Nanobody variants against Megamonas acylphosphatase

The target is acylphosphatase from Megamonas: MTDVKRYKAILTGRVQGVGLRFFTMENASKLGLTGWVKNMADGTVHLEVQGEDSVITEFVNIIKKGNFIINVETFDAEEIPVIEEEKAFIIRN

The starting nanobody, numbered sequentially rather than by an antibody scheme: QVQLQESGGGLVQAGGSLRLSCTTSGFPIFLRRMSWFRQAPGEEREFVGEIAAFGGYTRYADSVKGRFTISRDNAKNTFYLQMNSLKTEDTAVYYCARRKRIGGSTSESYFDPWGQGTQVTVSS

The two are predicted to dock like this:
């Protein structure tokens, strides 16, 4: 009976061609989060992430830290309806 | 259950400073963009500034740029408006608000919830 939330988000910065989608999928999966991440033609990365707010907060902190190559400059998010049947975090192409 | 409460308003002479606080509950402040608005008597709410969910990026209305600074303390679930070099035209009720929609619009419909407001009065 946990309070599951879902967010859509737009990421800008050094976010494409730097392994961010795989980094995101790996960390979301380890945390038990579901959703997807996708590169967009305009150079941004879009994602949806679903889970408990505390776990999503930890996930966002990991994305903020990035690594030597990944640098997320902005993260703009909006809460959206939960998807009941979603079981994995995937990369969309 | 999401709540915002402003504090720190009061009477101050022109040229003075005040720091407003907005204490939040019911959501992770780190995930959300947060804004300050103000409303003088007989006027519509006016955007003052905002702080991004991520990092330290801020933006401000031209009328306060260089004088006001927004900051946050995620551990205390609080964000702040530091107001320096106050002018009589800064007199207003100040509101904090959480942005609920992606984008740059300052339309009031893009924000929910709002605080109840705190009065700032700048005398000459």
């Amino acid at each position: 009976m946990t309070d599951v939330k879902r967010y859509k988000a737009i990421l800008t910065g050094r976010v494409q061609g730097v392994g961010l989608r795989f980094f995101t999928m790996e960390n979301a999966s380890k945390l038990g989060l579901t959703g997807w991440v996708k590169n967009m033609a305009d150079g941004t990365v879009h994602l949806e992430v679903q889970g408990e707010d505390s776990v999503i907060t930890e996930f966002v902190n990991i994305i903020k830290k990035g690594n030597f190559i990944i640098n997320v400059e902005t993260f703009d998010a909006e809460e959206i309806p939960v998807i009941e049947e979603e079981k994995a975090f995937i990369i969309r192409n | 259950q999401v709540q915002l409460q402003e504090s720190g308003g009061g009477l101050v002479q022109a040229g003075g400073s005040l720091r407003l606080s907005c204490t939040t509950s019911g959501f992770p402040i780190f995930l959300r963009r947060m804004s300050w608005f103000r409303q003088a008597p007989g006027e519509e709410r006016e955007f003052v500034g905002e702080i991004a969910a991520f990092g330290g990026y801020t933006r401000y209305a031209d009328s306060v740029k260089g004088r006001f600074t927004i900051s946050r303390d995620n551990a205390k679930n609080t964000f702040y408006l530091q107001m320096n070099s106050l002018k009589t035209e800064d007199t207003a009720v100040y509101y904090c608000a959480r942005r609920k929609r992606i984008g740059g619009s300052t339309s009031e419909s893009y924000f929910d919830p709002w605080g109840q407001g705190t009065q700032v009065t700048v005398s000459s």

All structures and binding effects here are computational predictions, not experimental measurements.

With R33S, the binder is expected to bind far less tightly than the starting design, which remains the template for further mutation. Arg33 in the binder's CDR1 lies against target Asp76 and forms a salt bridge with it. Serine has neither the charge nor the reach for that pairing, which may be why this design has no reliable bound structure.

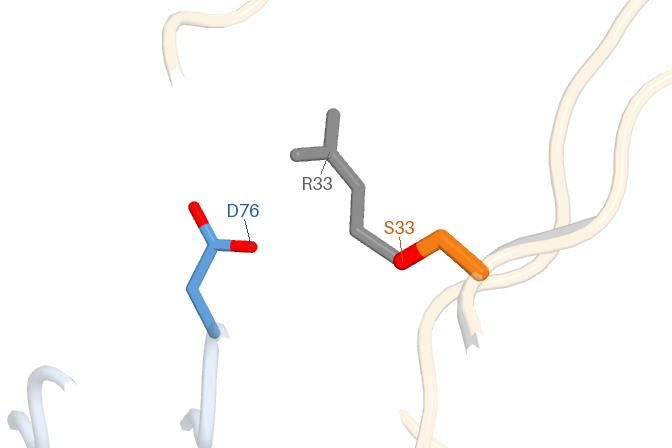
R33S laid onto the template's pose near target Asp76, with the old side chain gray, the new one orange and the target blue. Here and below, any dashes link polar atoms that lie close in one sampled model; a bond that most other predictions lack is treated as absent in the text.

Bearing G55K, the binder is predicted to bind more strongly. Gly55 in CDR2 only grazes target Lys64, whereas the new lysine rests against target Glu73, plausibly helped by their opposite charges. Binder Tyr57 also gains a hydrogen bond to Glu73. In CDR1, Pro28 trades target Asp53 for Thr57, while Phe30 and Leu31 lose target Val60 and Tyr7, respectively. This design becomes the template.

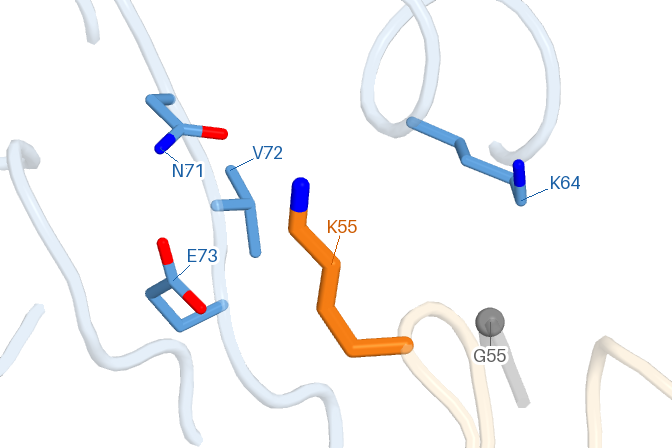
G55K with target Lys64, Asn71, Val72 and Glu73.

After F54K, the modelled binder holds the target far more loosely than the template does. Binder Phe54 sits among target Val60, Lys64, Val72 and Phe75, a largely nonpolar patch where helix meets strand. The lysine design cannot be placed with confidence, probably because a charge suits that patch poorly. Phe54 stays.

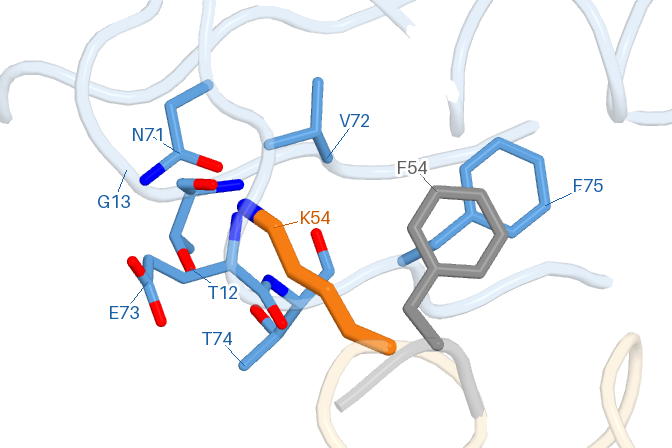
F54K laid onto the template's pose, with target residues including Val72, Glu73 and Phe75.

The complex with the R32F design is computed to be weaker than the template's. Binder Arg32 only brushes target Ala77, and the phenylalanine reaches target Tyr7 instead. Meanwhile binder Phe30 gains target Thr57 but loses Lys64, so the aromatic contact may come at a cost elsewhere in the loop. The template is unchanged.

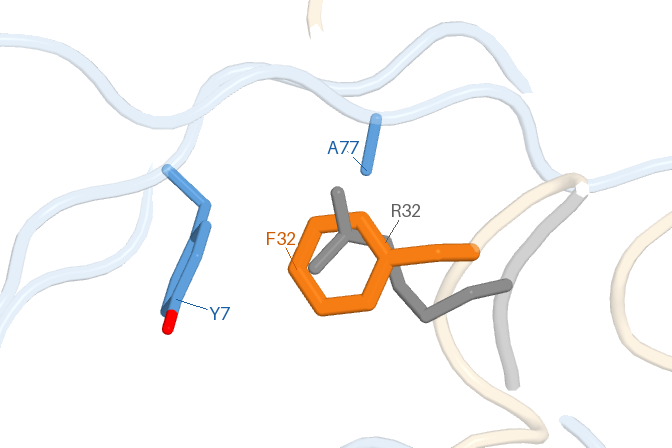
R32F with target Tyr7 and Ala77.

With F54L, binding is expected to be much weaker. Leucine keeps target Lys64 and Phe75 but loses Val60 and Val72; the binder shifts, and its Pro28 leaves target Thr57. Nonpolar character alone seems insufficient here without the ring's size and shape, and the mutation is dropped.

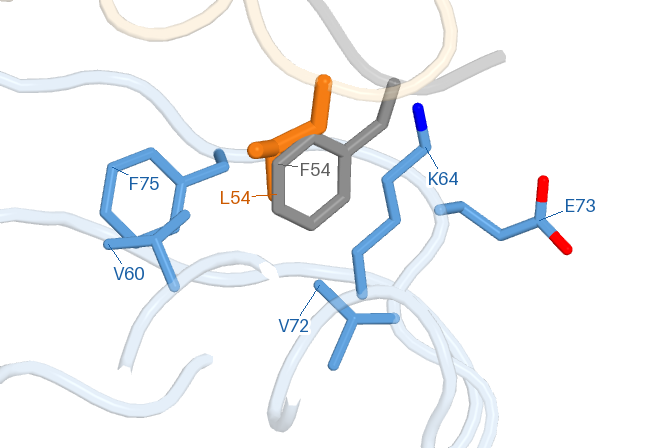
F54L with target Val60, Lys64, Val72, Glu73 and Phe75.

Bearing R33Y, the binder is predicted to bind far less strongly. No dependable bound arrangement emerges once the salt bridge to target Asp76 is removed. Tyrosine is large and can donate a hydrogen bond, but apparently neither property replaces a positive charge. Arg33 stays.

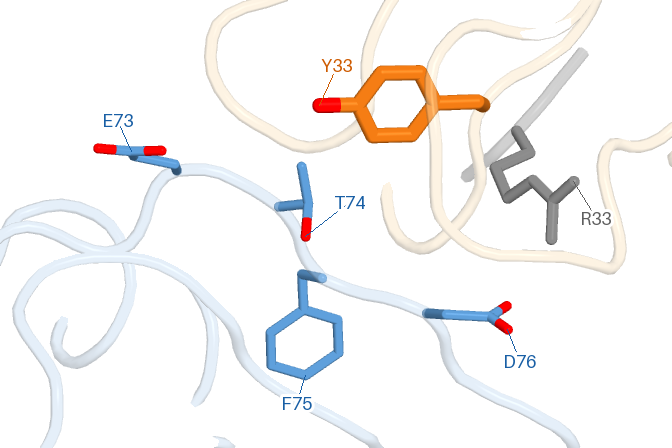
R33Y with target Glu73, Thr74, Phe75 and Asp76.

After I29F, the modelled binder holds on more tightly than the template. Neither side chain at this CDR1 position makes steady contact with the target, so direct contacts do not explain the gain. The loop may sit differently: binder Pro28 returns from target Thr57 to Asp53, and binder Phe30 picks up target Thr57 and Val60. I29F joins G55K in the template.

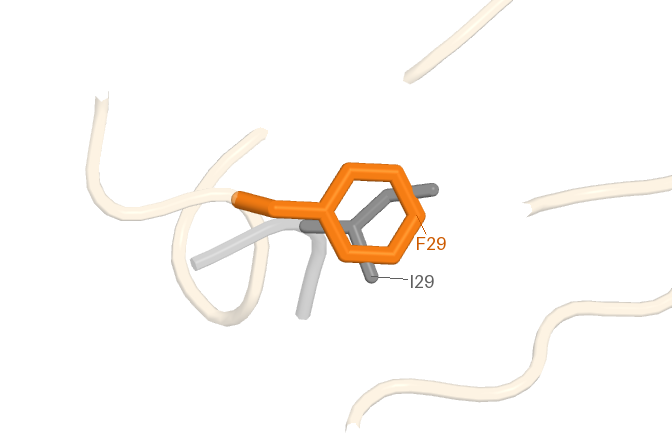
I29F with the earlier binder laid onto the new pose and no target residue near enough to draw.

The I102G design forms a far weaker predicted complex. Ile102 in CDR3 lies across target strand residues Lys8, Ile10, Asp76, Ala77 and Glu78, with a backbone hydrogen bond to Glu78. Glycine removes the side chain and probably loosens the loop, and the binder's placement becomes uncertain. Ile102 is retained.

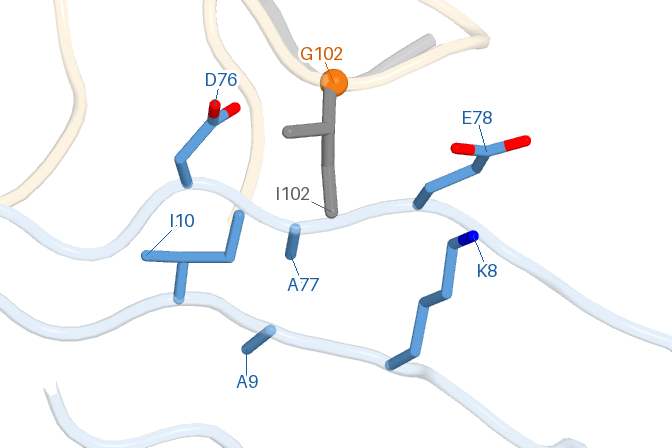
I102G with target Lys8 to Ile10 and Asp76 to Glu78.

With P28R, the binder is expected to bind less tightly. Binder Pro28 touches target Asp53; arginine keeps that contact, adds a salt bridge to it and reaches target Ser54, while binder Leu31 loses contact with target Tyr7. Proline's restraint on the loop may be worth more than the new charge pair, and the template keeps it.

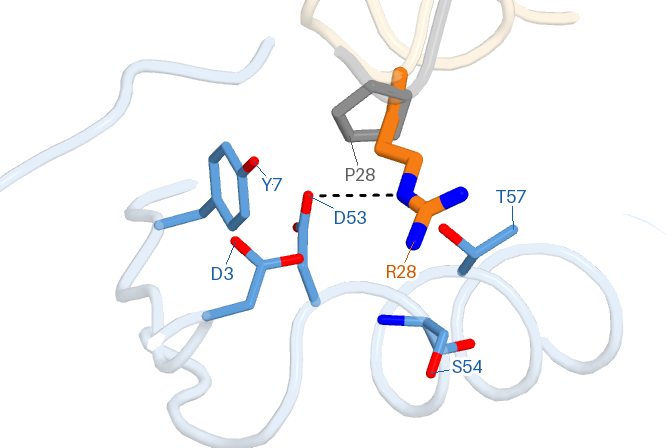
P28R with target residues including Tyr7, Asp53 and Ser54.

Bearing R33Y, now on the template that includes Phe29, the binder is again predicted to bind far less strongly. As before, the arginine's pairing with target Asp76 is gone and no trustworthy complex results. The change at binder position 29 does not appear to ease the need for Arg33, which stays.

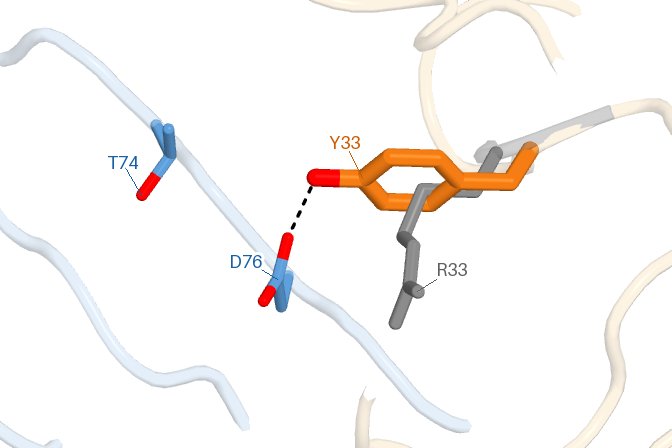
R33Y with target Thr74 and Asp76.

After F30D, the modelled binder holds on about as tightly as the template. Binder Phe30 lies along the target helix at Thr57, Val60 and Asn61, whereas aspartate meets only Thr57. That so different a residue does as well suggests the ring contributes little overall, despite its contacts. The template is unchanged.

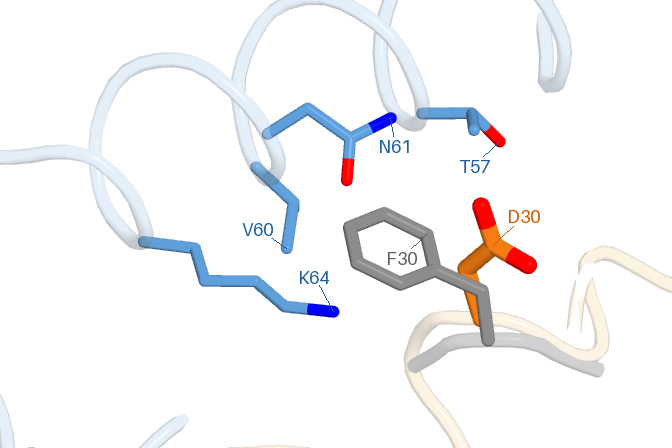
F30D with target Thr57, Val60, Asn61 and Lys64.

The complex with the R101Y design is computed to be about as tight as the template's. Both arginine and tyrosine at this CDR3 position lean on target Glu78. The arginine makes no salt bridge there, which may explain why its charge is dispensable. With no gain, Arg101 stays.

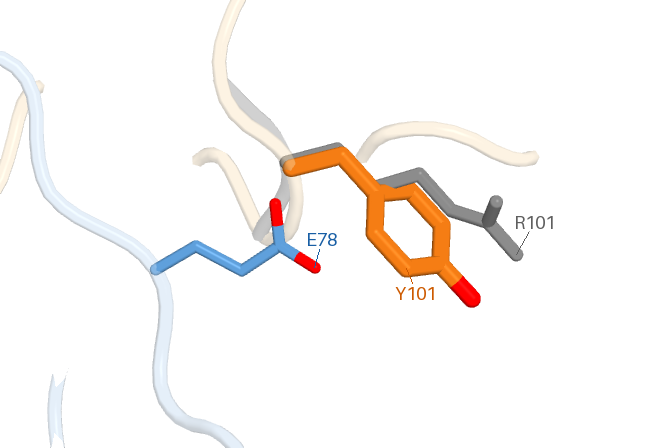
R101Y with target Glu78.

With R33L, the binder is expected to bind far less tightly, and the mutation is set aside. Leucine could mimic the nonpolar stem of arginine but cannot form its salt bridge to target Asp76, and the design finds no convincing position on the target. Small polar, aromatic and aliphatic replacements all fare alike, pointing to a need for charge with reach.

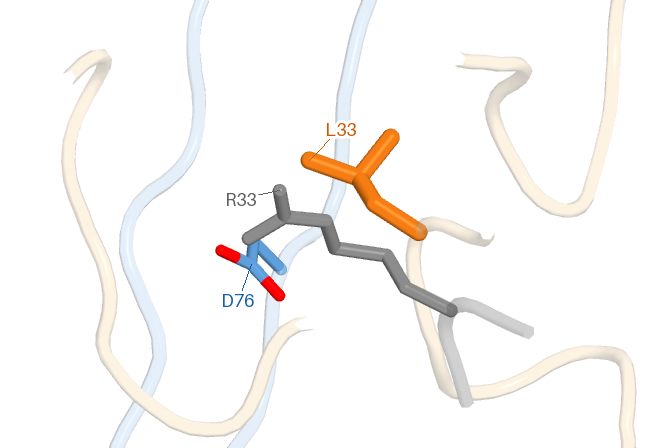
R33L with target Asp76.

Bearing F30I, the binder is predicted to bind more strongly. Isoleucine keeps target Val60 and Asn61 and gives up Thr57. The gains lie elsewhere: binder Pro28 meets target Tyr7, binder Leu31 meets target Phe75, and binder Phe54 reaches target Ile63. A compact nonpolar residue may let its neighbours settle closer while preserving helix contacts that aspartate loses. This design becomes the template.

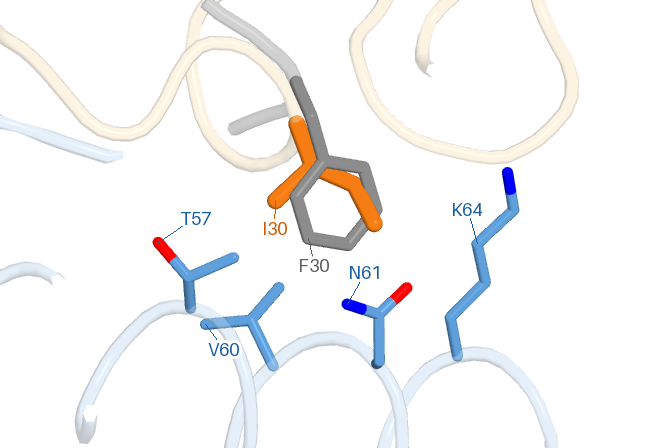
F30I with target Thr57, Val60, Asn61 and Lys64.

After F54P, the modelled binder holds on far more loosely. Proline touches target Lys64, Thr74 and Phe75 but abandons Val60, Ile63 and Val72, and binder Lys55 moves from target Glu73 to Lys64. Binder Ala53 gains a backbone hydrogen bond with target Phe75, and binder Ile30 reaches target Thr57, but these apparently cannot make up for the missing ring. Phe54 stays.

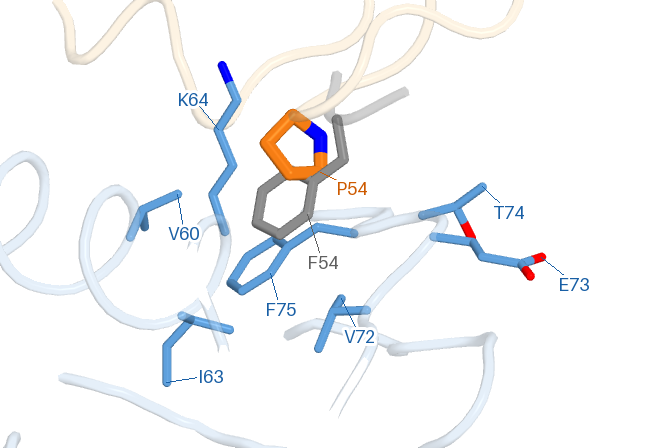
F54P with target residues including Val60, Ile63, Lys64, Val72 and Phe75.

The P28F design forms a much weaker predicted complex and is not kept. Binder Pro28 contacts target Tyr7 and Asp53, while phenylalanine retains only Asp53, and binder Ile30 loses target Asn61. These modest changes hardly account for so large a drop, though, as with arginine, a bulky residue lacking proline's rigidity may disturb CDR1.

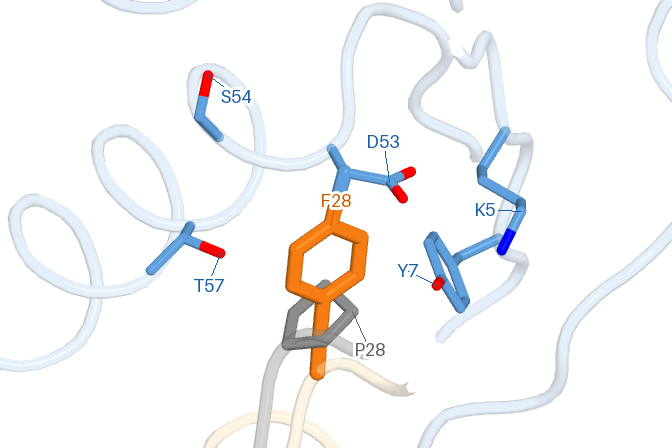
P28F with target residues including Tyr7, Asp53 and Thr57.

With I102L, the binder is expected to bind less tightly. Leucine touches the same target residues as isoleucine and keeps the backbone hydrogen bond to Glu78. However, target Asp76 loses its hydrogen bond with the backbone of binder Gly103 and its close packing with binder Arg33. Isoleucine's branch near the backbone may position CDR3 better, and it remains in the template.

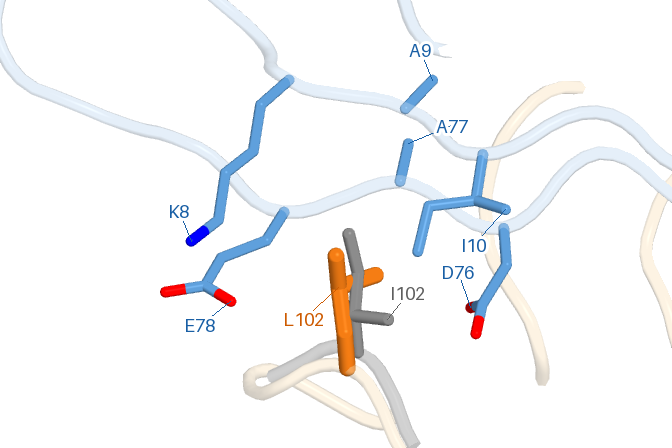
I102L with target Lys8 to Ile10 and Asp76 to Glu78.

Bearing R32F, this time alongside Phe29 and Ile30, the binder is predicted to bind more strongly, and the design becomes the template. Binder Arg32 only skims target Tyr7 and Ala77, whereas phenylalanine settles against both. Binder Ile30 adds target Thr57 and Lys64, and binder Leu31 adds target Ile56. Binder Arg33 and Tyr57 fit less snugly against target Asp76 and Glu73 but keep their salt bridge and hydrogen bond. The same mutation is unfavorable on the earlier template, so the ring seems to depend on its CDR1 neighbours, although the roles of I29F and F30I cannot be separated.

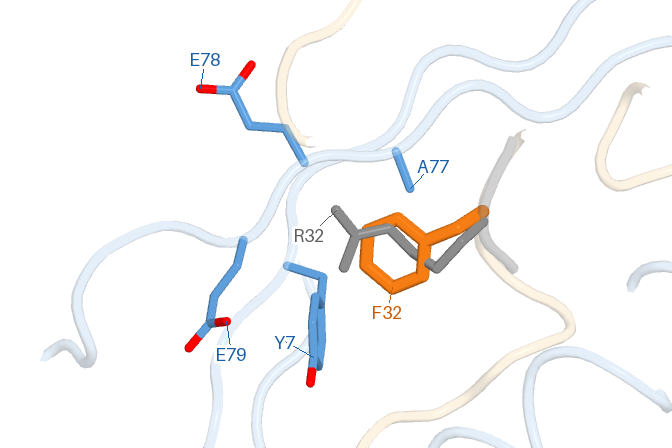
R32F with target Tyr7, Ala77, Glu78 and Glu79.

After R101K, the modelled binder holds on about as tightly as the template. Lysine preserves the charge but makes only glancing contact with target Glu78, where arginine rests against it. Together with the tyrosine result, this suggests that the contact matters little. Arg101 stays.

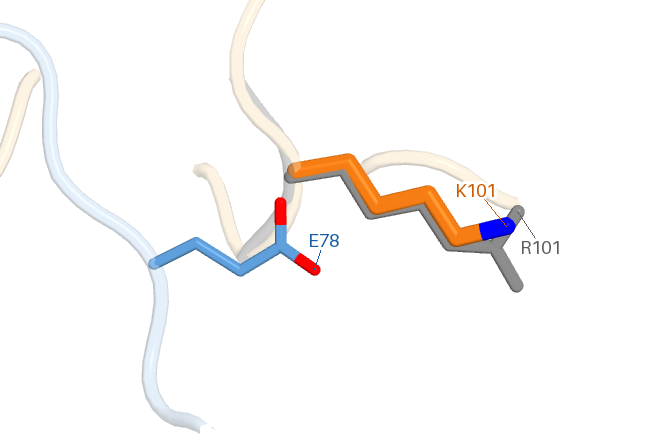
R101K with target Glu78.

The best design overall carries I29F, F30I, R32F and G55K, and is predicted to bind far more tightly than the starting nanobody: QVQLQESGGGLVQAGGSLRLSCTTSGFPFILFRMSWFRQAPGEEREFVGEIAAFKGYTRYADSVKGRFTISRDNAKNTFYLQMNSLKTEDTAVYYCARRKRIGGSTSESYFDPWGQGTQVTVSS

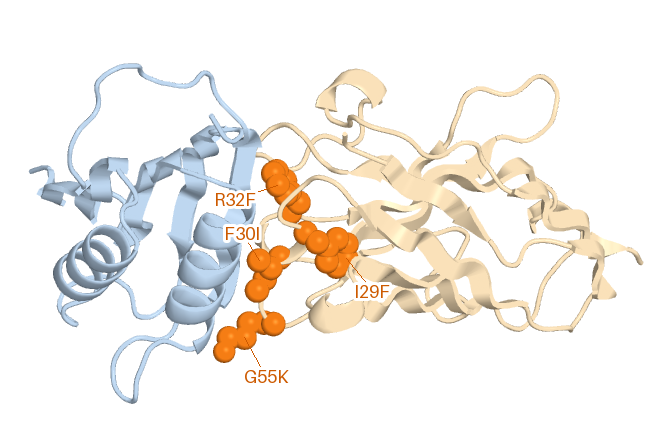
The final complex, with the target pale blue, the binder pale orange and side chains that differ from the start as orange spheres.

Against this target, the predictions favor a binder anchored by Arg33, Phe54 and Ile102. Position 33 calls for a long, positive side chain to pair with target Asp76. Position 54 calls for an aromatic ring spanning target Val60, Ile63, Lys64, Val72 and Phe75. Position 102 does best with isoleucine across the target's strands, with the binder backbone at 102 and 103 hydrogen bonded to target Glu78 and Asp76.

Around those anchors, the predictions favor a nonpolar stretch of CDR1: rigid Pro28, Phe29 in an apparently indirect role, compact Ile30 and Leu31 against the target helix, and, in that setting, Phe32 against target Tyr7 and Ala77. In CDR2 they favor lysine over glycine at 55, next to target Glu73 and hydrogen bonded to target Asn71 in the final complex. Binder position 101 accepts arginine, lysine or tyrosine about equally.

The predictions argue against uncharged replacements for binder Arg33, against giving up the ring at 54, and against bulky residues in place of Pro28. Even leucine is a poor stand-in at 54 or 102, and an added salt bridge or hydrogen bond is not favored when it comes at the expense of the surrounding fit.